Mutating a minibinder against a YbhB/YbcL family protein

A phenylalanine on a target loop, next to a proline and a leucine, gave this site its greasy character. The target was a YbhB/YbcL family Raf kinase inhibitor-like protein from Bacillota, and the binder had 84 residues. Every structure and every effect on binding came from computation, with nothing measured.

Target sequence: MTRAETITVTSPAFEAGGPIPVQYTGKEEDISPPLHLSDVSDHGVSLVVIMDDASHPLFKNFNHWVMWNIPPGEQIPENITHGATVSTPDGAVQGMGYGQNRYKGPNPPAFMREAHHYIFHVYVLDCMLELAPHSRKKNVLEAMDGHIIQYGSVTGLWSNAYLK

Starting binder: MILNIYTKGDEIIVEVEINGKILDAIIPREELSEKKIVGKKIVDEDTGEEFEVRIMKHKDYYYAALKDLSDGEPISSRAFKIVE

Structure prediction before any mutation:
Amino acid sequence: MTRAETITVTSPAFEAGGPIPVQYTGKEEDISPPLHLSDVSDHGVSLVVIMDDASHPLFKNFNHWVMWNIPPGEQIPENITHGATVSTPDGAVQGMGYGQNRYKGPNPPAFMREAHHYIFHVYVLDCMLELAPHSRKKNVLEAMDGHIIQYGSVTGLWSNAYLK
Amino acid sequence: MILNIYTKGDEIIVEVEINGKILDAIIPREELSEKKIVGKKIVDEDTGEEFEVRIMKHKDYYYAALKDLSDGEPISSRAFKIVE
Repeated sequence: MTRAETITVTSPAFEAGGPIPVQYTGKEEDISPPLHLSDVSDHGVSLVVIMDDASHPLFKNFNHWVMWNIPPGEQIPENITHGATVSTPDGAVQGMGYGQNRYKGPNPPAFMREAHHYIFHVYVLDCMLELAPHSRKKNVLEAMDGHIIQYGSVTGLWSNAYLK
Repeated sequence: MILNIYTKGDEIIVEVEINGKILDAIIPREELSEKKIVGKKIVDEDTGEEFEVRIMKHKDYYYAALKDLSDGEPISSRAFKIVE
């Protein structure tokens, strides 16, 4: 088993372990938050982003977003356009996260008050992936097995209690 | 993707969109009172693909989730309450 080195993942939009701002949730615009990366290896060929609800009671790590073939770099911009093929980041593909080719943020119904942990996983790969746009997280995990050279994550929280 | 969840008589209807088609999973309310987790298989007759709608009681409400049986991955989820 190959040991992956770490990268540091942060977001300028929220503190690690802190509330995700409402514009990145289904309560408002539901746009993807920006991510900042440090210590990305010069040997990285592509990035994968996977965002999961780690607090879902039925399914561990319920997937909300999957994107692969992201050019390696220090930033992933906010508000990735909907659809499988995206122009920014150039060459990236969004798979079927929450049933659609797009980021789908937190959106619990009003009666739910408990906070959920949403983990943004970032993987640095030594290759590009050849996957169809209808691919889901499991397909991406299988395809990148053996190719991960670095990993990092950042967690944000959402609860409807954060609404005014 | 789960589009809607509602009750009709003694049934819970979970409306889902799969491959551009709208399908219903129909779950008797009494199964939910008797079991912690109830599942209903649905099939896309055009492709033969199989899915499952699961409903689980959690605290004072329910979670419904749509799962693709080919790879075991959840596709969509929604919390809901049943009006007494």

That phenylalanine was the target's F59. The starting binder laid its strands across this loop and a second patch around target F111 and M112, while binder D68 and D71 formed salt bridges with target R136. Each trial mutated the current lead, initially this starting design, and was compared with it.

The first trial introduced E73K/A79L, and binding was predicted to weaken greatly. On the binder's seventh strand, E73 had rested against target K138, and A79 against target P109, F111 and M112. The mutant could not be placed reliably. Charge repulsion or crowding by leucine might have been responsible, but the pair left that open.

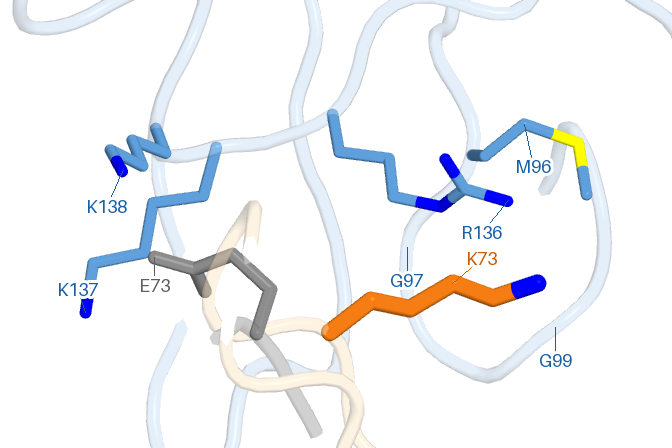
E73K near target R136, K137 and K138, with the old side chain gray, the new one orange and target residues blue. These views use one predicted model apiece and draw its polar contacts as dashes; the discussion ignores those that don't recur across predictions.

The interface after V16P/K67R was predicted to be far more stable. Binder position 16, on the second strand, had no lasting target contact either way, and position 67, on the sixth, lay against target F59 as lysine or arginine. Elsewhere, binder I37 and R54 engaged target L58 and F59, while binder K59 lost its salt bridge to target E114. Arginine's flat tip can suit an aromatic ring, though neither mutation was tested alone. Both entered the current lead.

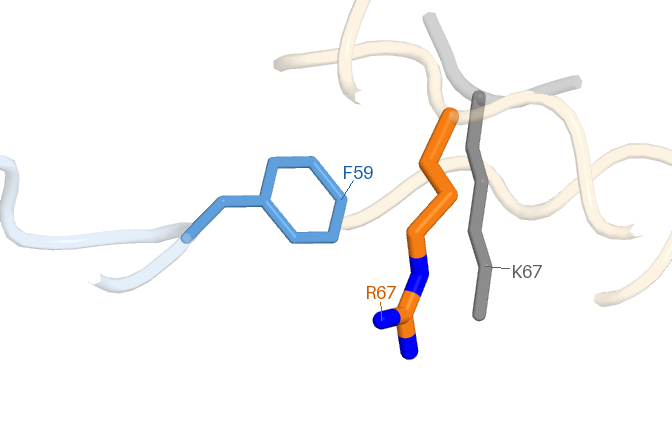
K67R beside target F59.

For predicted binding, P74I/I75V was very detrimental. Binder P74, on the seventh strand, had nestled against target F59 and F62, while its neighbor I75 only grazed the target. No dependable binding arrangement emerged. The proline's compact, rigid ring may have mattered, although the valine could have contributed.

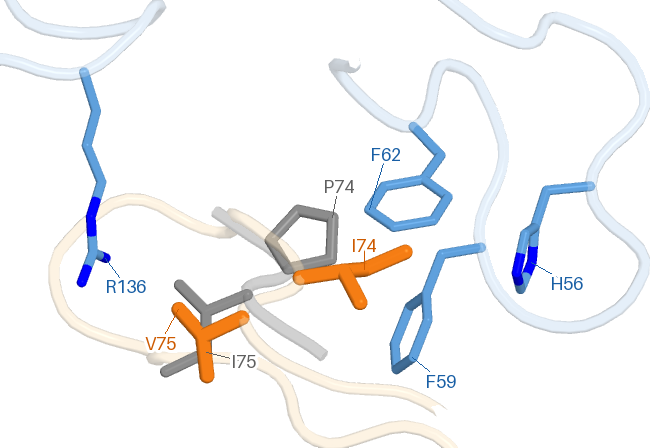
P74I and I75V near target H56, F59, F62 and R136.

With H58M in the binder, binding was expected to stay about the same. The histidine, on the fifth strand, had touched target F111, whereas methionine found no consistent partner. Binder K81 picked up contact with F111, perhaps compensating. The current lead kept its histidine.

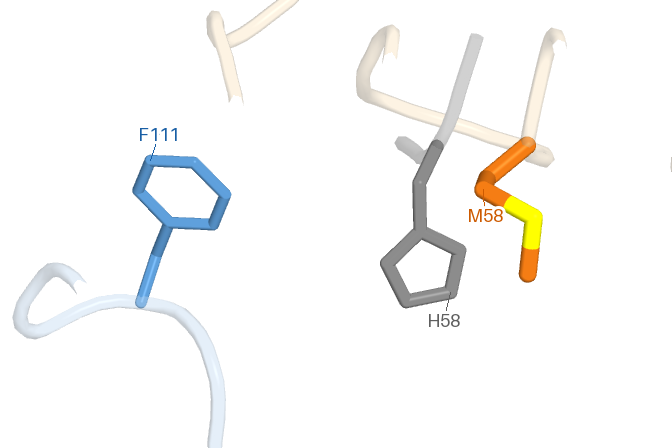
H58M beside target F111.

The modelled interface after A65F was much less stable. This alanine on the binder's sixth strand had sat against target L58 and F59, and with phenylalanine the complex could not be modelled with confidence. The site was hydrophobic, but probably had room only for something small.

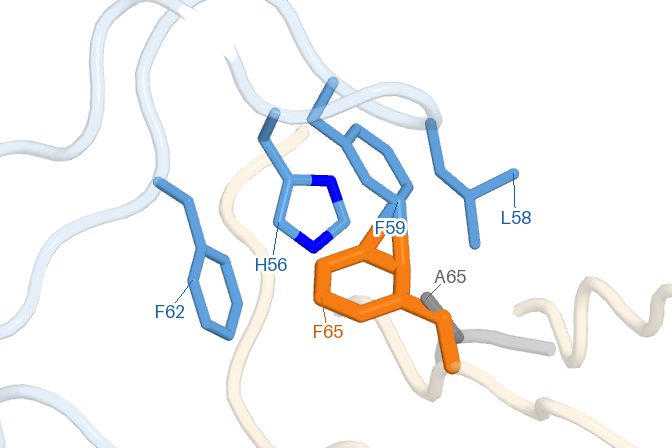
A65F among target H56, L58, F59 and F62.

As far as predicted binding went, E52M was strongly detrimental. On the binder's fifth strand, glutamate and methionine alike merely brushed target F59. The contacts did not explain the loss.

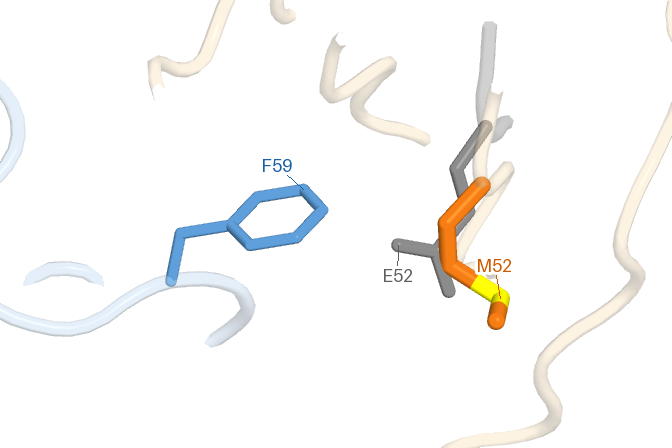
E52M near target F59.

When Y63V/P74F was introduced, computed binding weakened sharply. Binder Y63, on the sixth strand, had hydrogen-bonded to target H56 and stretched from P57 and L58 across to P109, F111 and M112. Valine reached only P57 and L58. Binder F74 kept the proline's partners, target F59 and F62, but binder R54 lost its hold on that loop. Losing the tyrosine's reach was a plausible cause, though it was not isolated.

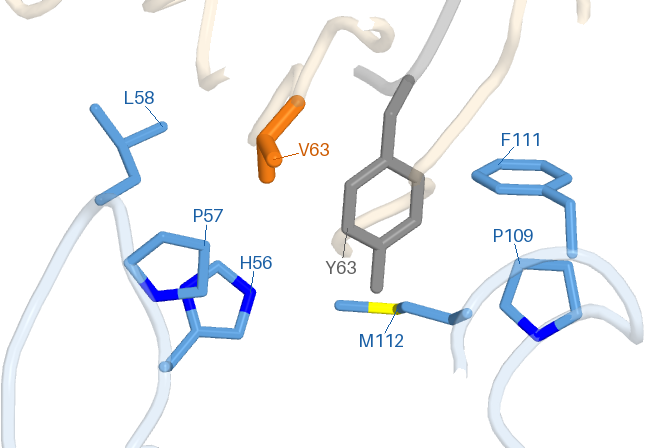
Y63V among target H56, P57, L58, P109, F111 and M112.

The interface after L66I/E73R was predicted to be far less stable. Binder L66, on the sixth strand, had hardly met target F59, whereas binder E73 had lain along target R136, K137 and K138, hydrogen-bonding to the K138 backbone. The mutant had no trustworthy placement. A positive charge again seemed ill suited to this basic patch, although the isoleucine was also suspect.

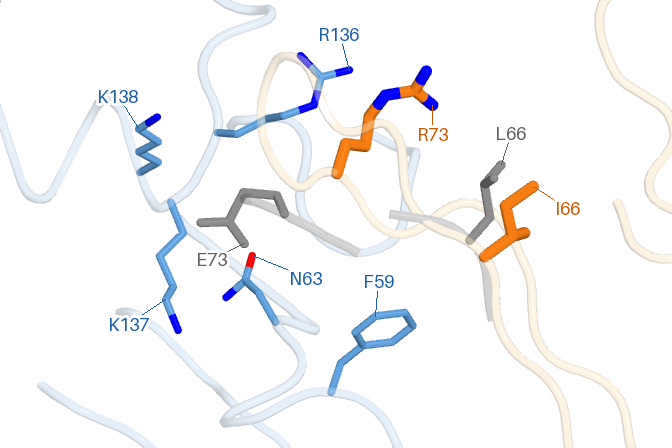
E73R and L66I near target F59, R136, K137 and K138.

For modelled binding, I55Y/I75D was highly detrimental. Binder I55, on the fifth strand, had only skimmed target L58, and binder I75 had been similarly distant from target Y98, G99 and R136. No convincing complex resulted, which such faint contacts did not explain. Replacing hydrophobic strand residues might have disturbed the binder's own fold.

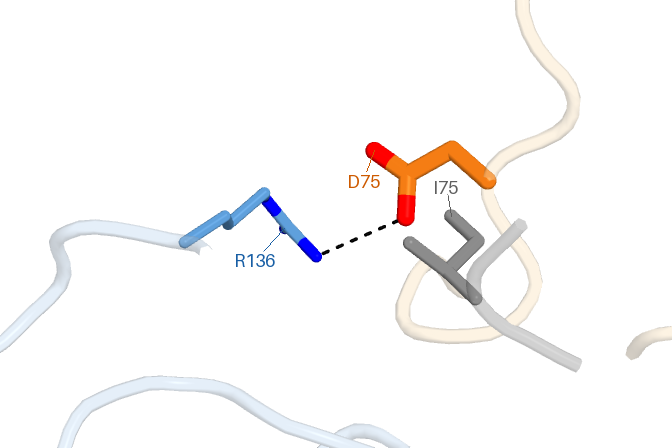
I75D near target R136.

With R67W, binding was predicted to weaken. Tryptophan still met target F59, but the binder shifted: its I2 reached target Y98, Q100 and K104, while its I37 and R54 lost their contacts with target L58 and F59. The bulky ring apparently fitted only at the expense of neighboring interactions, and arginine stayed.

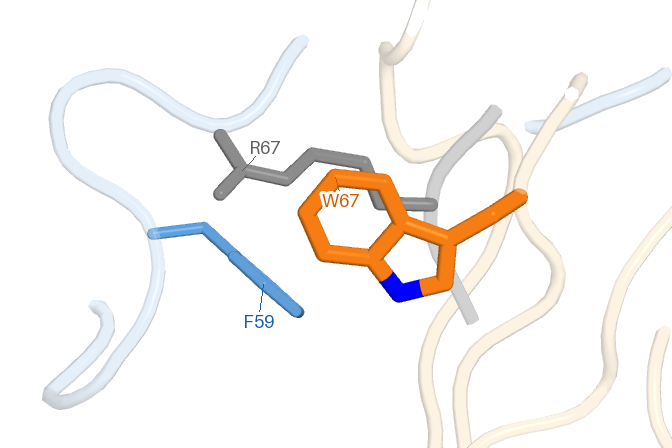
R67W beside target F59.

The computed interface after Y61W was more stable. On the binder's sixth strand, both rings leaned on target F111, and the broader tryptophan plausibly covered it better. Binder I75 also gained contact with target R136, while binder A79 lost touch with F111. W61 joined the current lead.

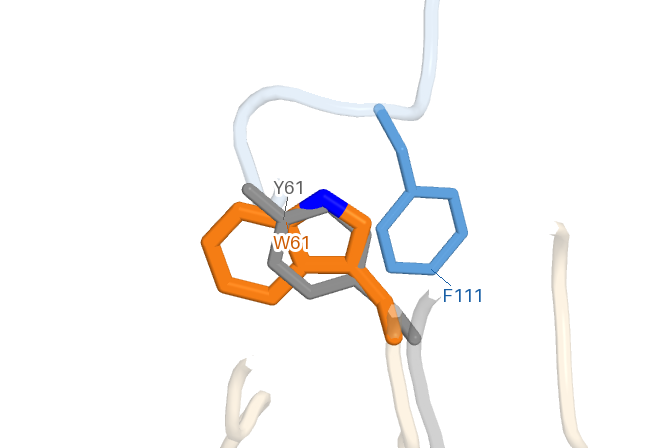
Y61W beside target F111.

As far as expected binding went, I37V was detrimental. This binder loop residue touched target L58 in either form, but binder I75 lost contact with target R136, and binder S77 with target F62. Valine, shorter by a methyl group, may have seated the binder less snugly.

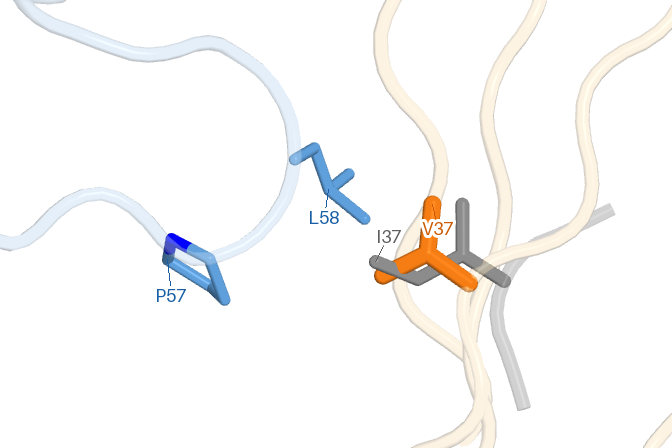
I37V beside target P57 and L58.

When L66I/A79N was introduced, predicted binding fell steeply. Binder position 66 remained marginal to target F59, and position 79 still met target P109, but binder Y63, I75 and S77 all lost contacts. Asparagine, like leucine earlier, may have been too large at 79. However, L66I had also appeared in another poorly performing pair, so the cause remained uncertain.

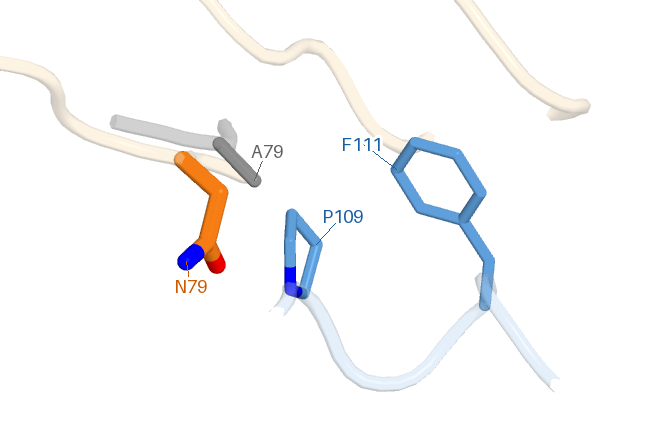
A79N near target P109 and F111.

The interface after M56I was modelled as much less stable. On the binder's fifth strand, isoleucine kept methionine's contact with target L58, yet binder P74 parted from target F59, and binder S77 from target F62. A flexible, unbranched chain probably fitted here better than one branching close to the backbone.

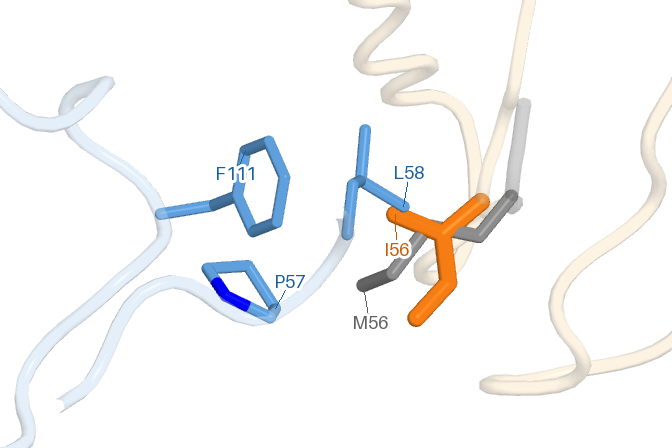
M56I near target P57, L58 and F111.

For computed binding, R54M/E73D was severely detrimental. Binder R54, on the fifth strand, had lain against target L58 and F59 and hydrogen-bonded to the L58 backbone, which methionine's side chain could not do. Aspartate kept the charge of binder E73 but shortened its reach toward target K138. The mutant's position on the target became uncertain, and either change might have caused that.

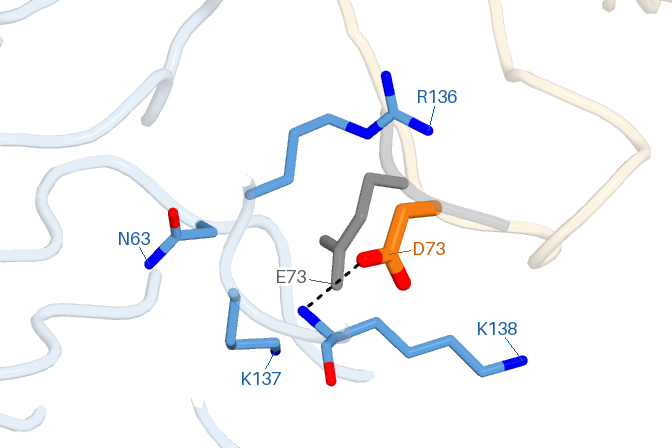
E73D near target N63, R136, K137 and K138.

With D71G, binding was expected to weaken greatly. This binder loop aspartate had formed a salt bridge with target R136 and touched K138. Glycine scarcely reached either, and binder E73 lost its hydrogen bond to the K138 backbone as well. The aspartate seemed to anchor this edge of the interface, and glycine may also have loosened the loop.

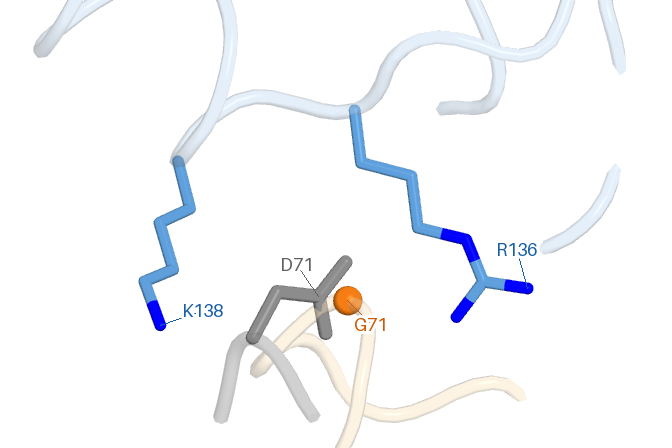
D71G near target R136 and K138.

The predicted interface after N4D/S77D was more stable. Binder position 4, on the first strand, made no persistent target contact before or after. On the seventh strand, binder S77 had touched target F62 and hydrogen-bonded to Y98; aspartate kept both and added a hydrogen bond to target H56. A carboxylate bridging these partners was the likelier explanation, though N4D was never separated from it. Both passed into the current lead.

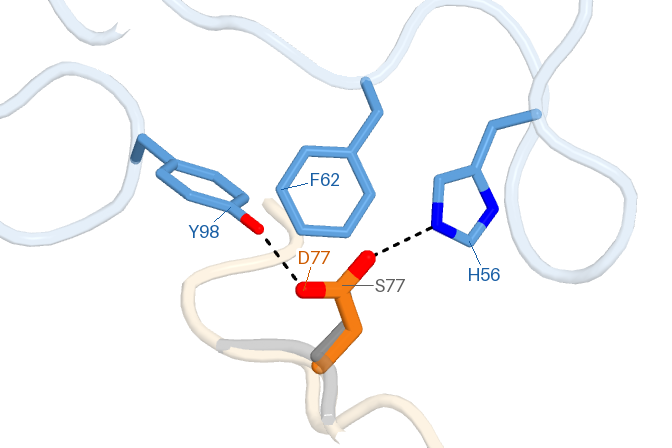
S77D among target H56, F62 and Y98.

As far as predicted binding went, M1Q/R54M was very detrimental. Binder M1, on the first strand, had only grazed target Q100, and glutamine made no regular contact. Binder M54 still touched target F59 but lost L58 and its backbone hydrogen bond, while binder A65 lost F59 and binder I75 lost target R136. Both pairs containing R54M had fared badly, pointing to the arginine without proving its role.

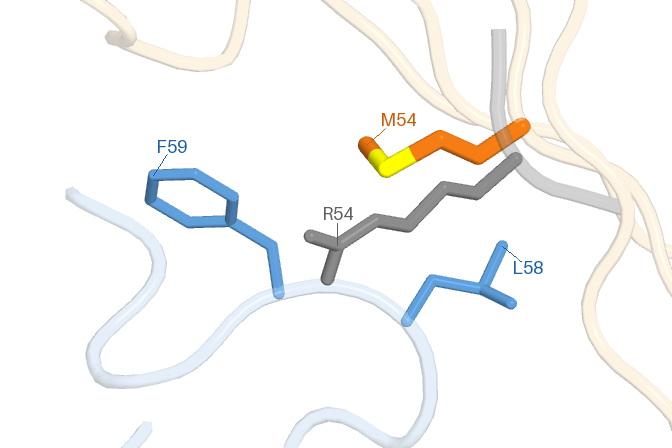
R54M beside target L58 and F59.

The best design overall carried N4D/V16P/Y61W/K67R/S77D. It was predicted to bind far better than the start, with a confidently modelled interface.

Final binder: MILDIYTKGDEIIVEPEINGKILDAIIPREELSEKKIVGKKIVDEDTGEEFEVRIMKHKDWYYAALRDLSDGEPISDRAFKIVE

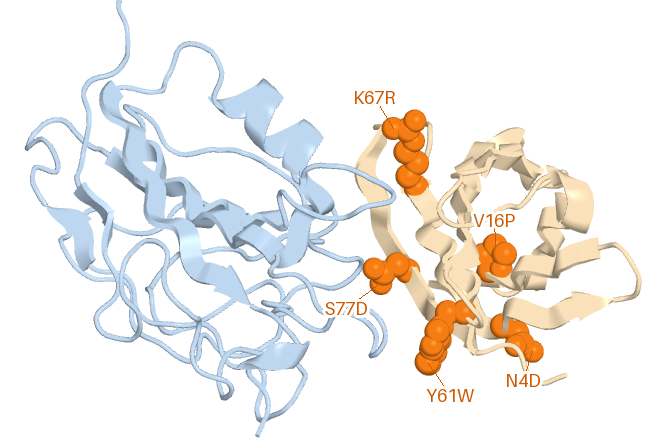
The whole final complex, with the target pale blue, the binder pale orange and side chains that differ from the start as orange spheres.

What the predictions favored on the target's P57 to F62 stretch was a closely fitted surface: binder I37, a flexible M56, a small A65 and probably a compact P74, with R67 against target F59 and R54 hydrogen-bonding to the target's L58 backbone. Toward target P109, F111 and M112, they favored a broad aromatic at binder 61, tyrosine spanning the patches at 63 and, less certainly, alanine at 79. Binder 58 tolerated methionine.

On the polar side, they favored acids: binder D68, D71 and E73 facing target R136 to K138, and D77 between target H56 and Y98. The evidence was most direct for D71, since D68 was never varied and the others changed only in pairs. The predictions argued against large rings at binder 65 or 67, isoleucine at 56, valine at 37, glycine at 71, methionine at 52 and, more tentatively, a positive charge at 73.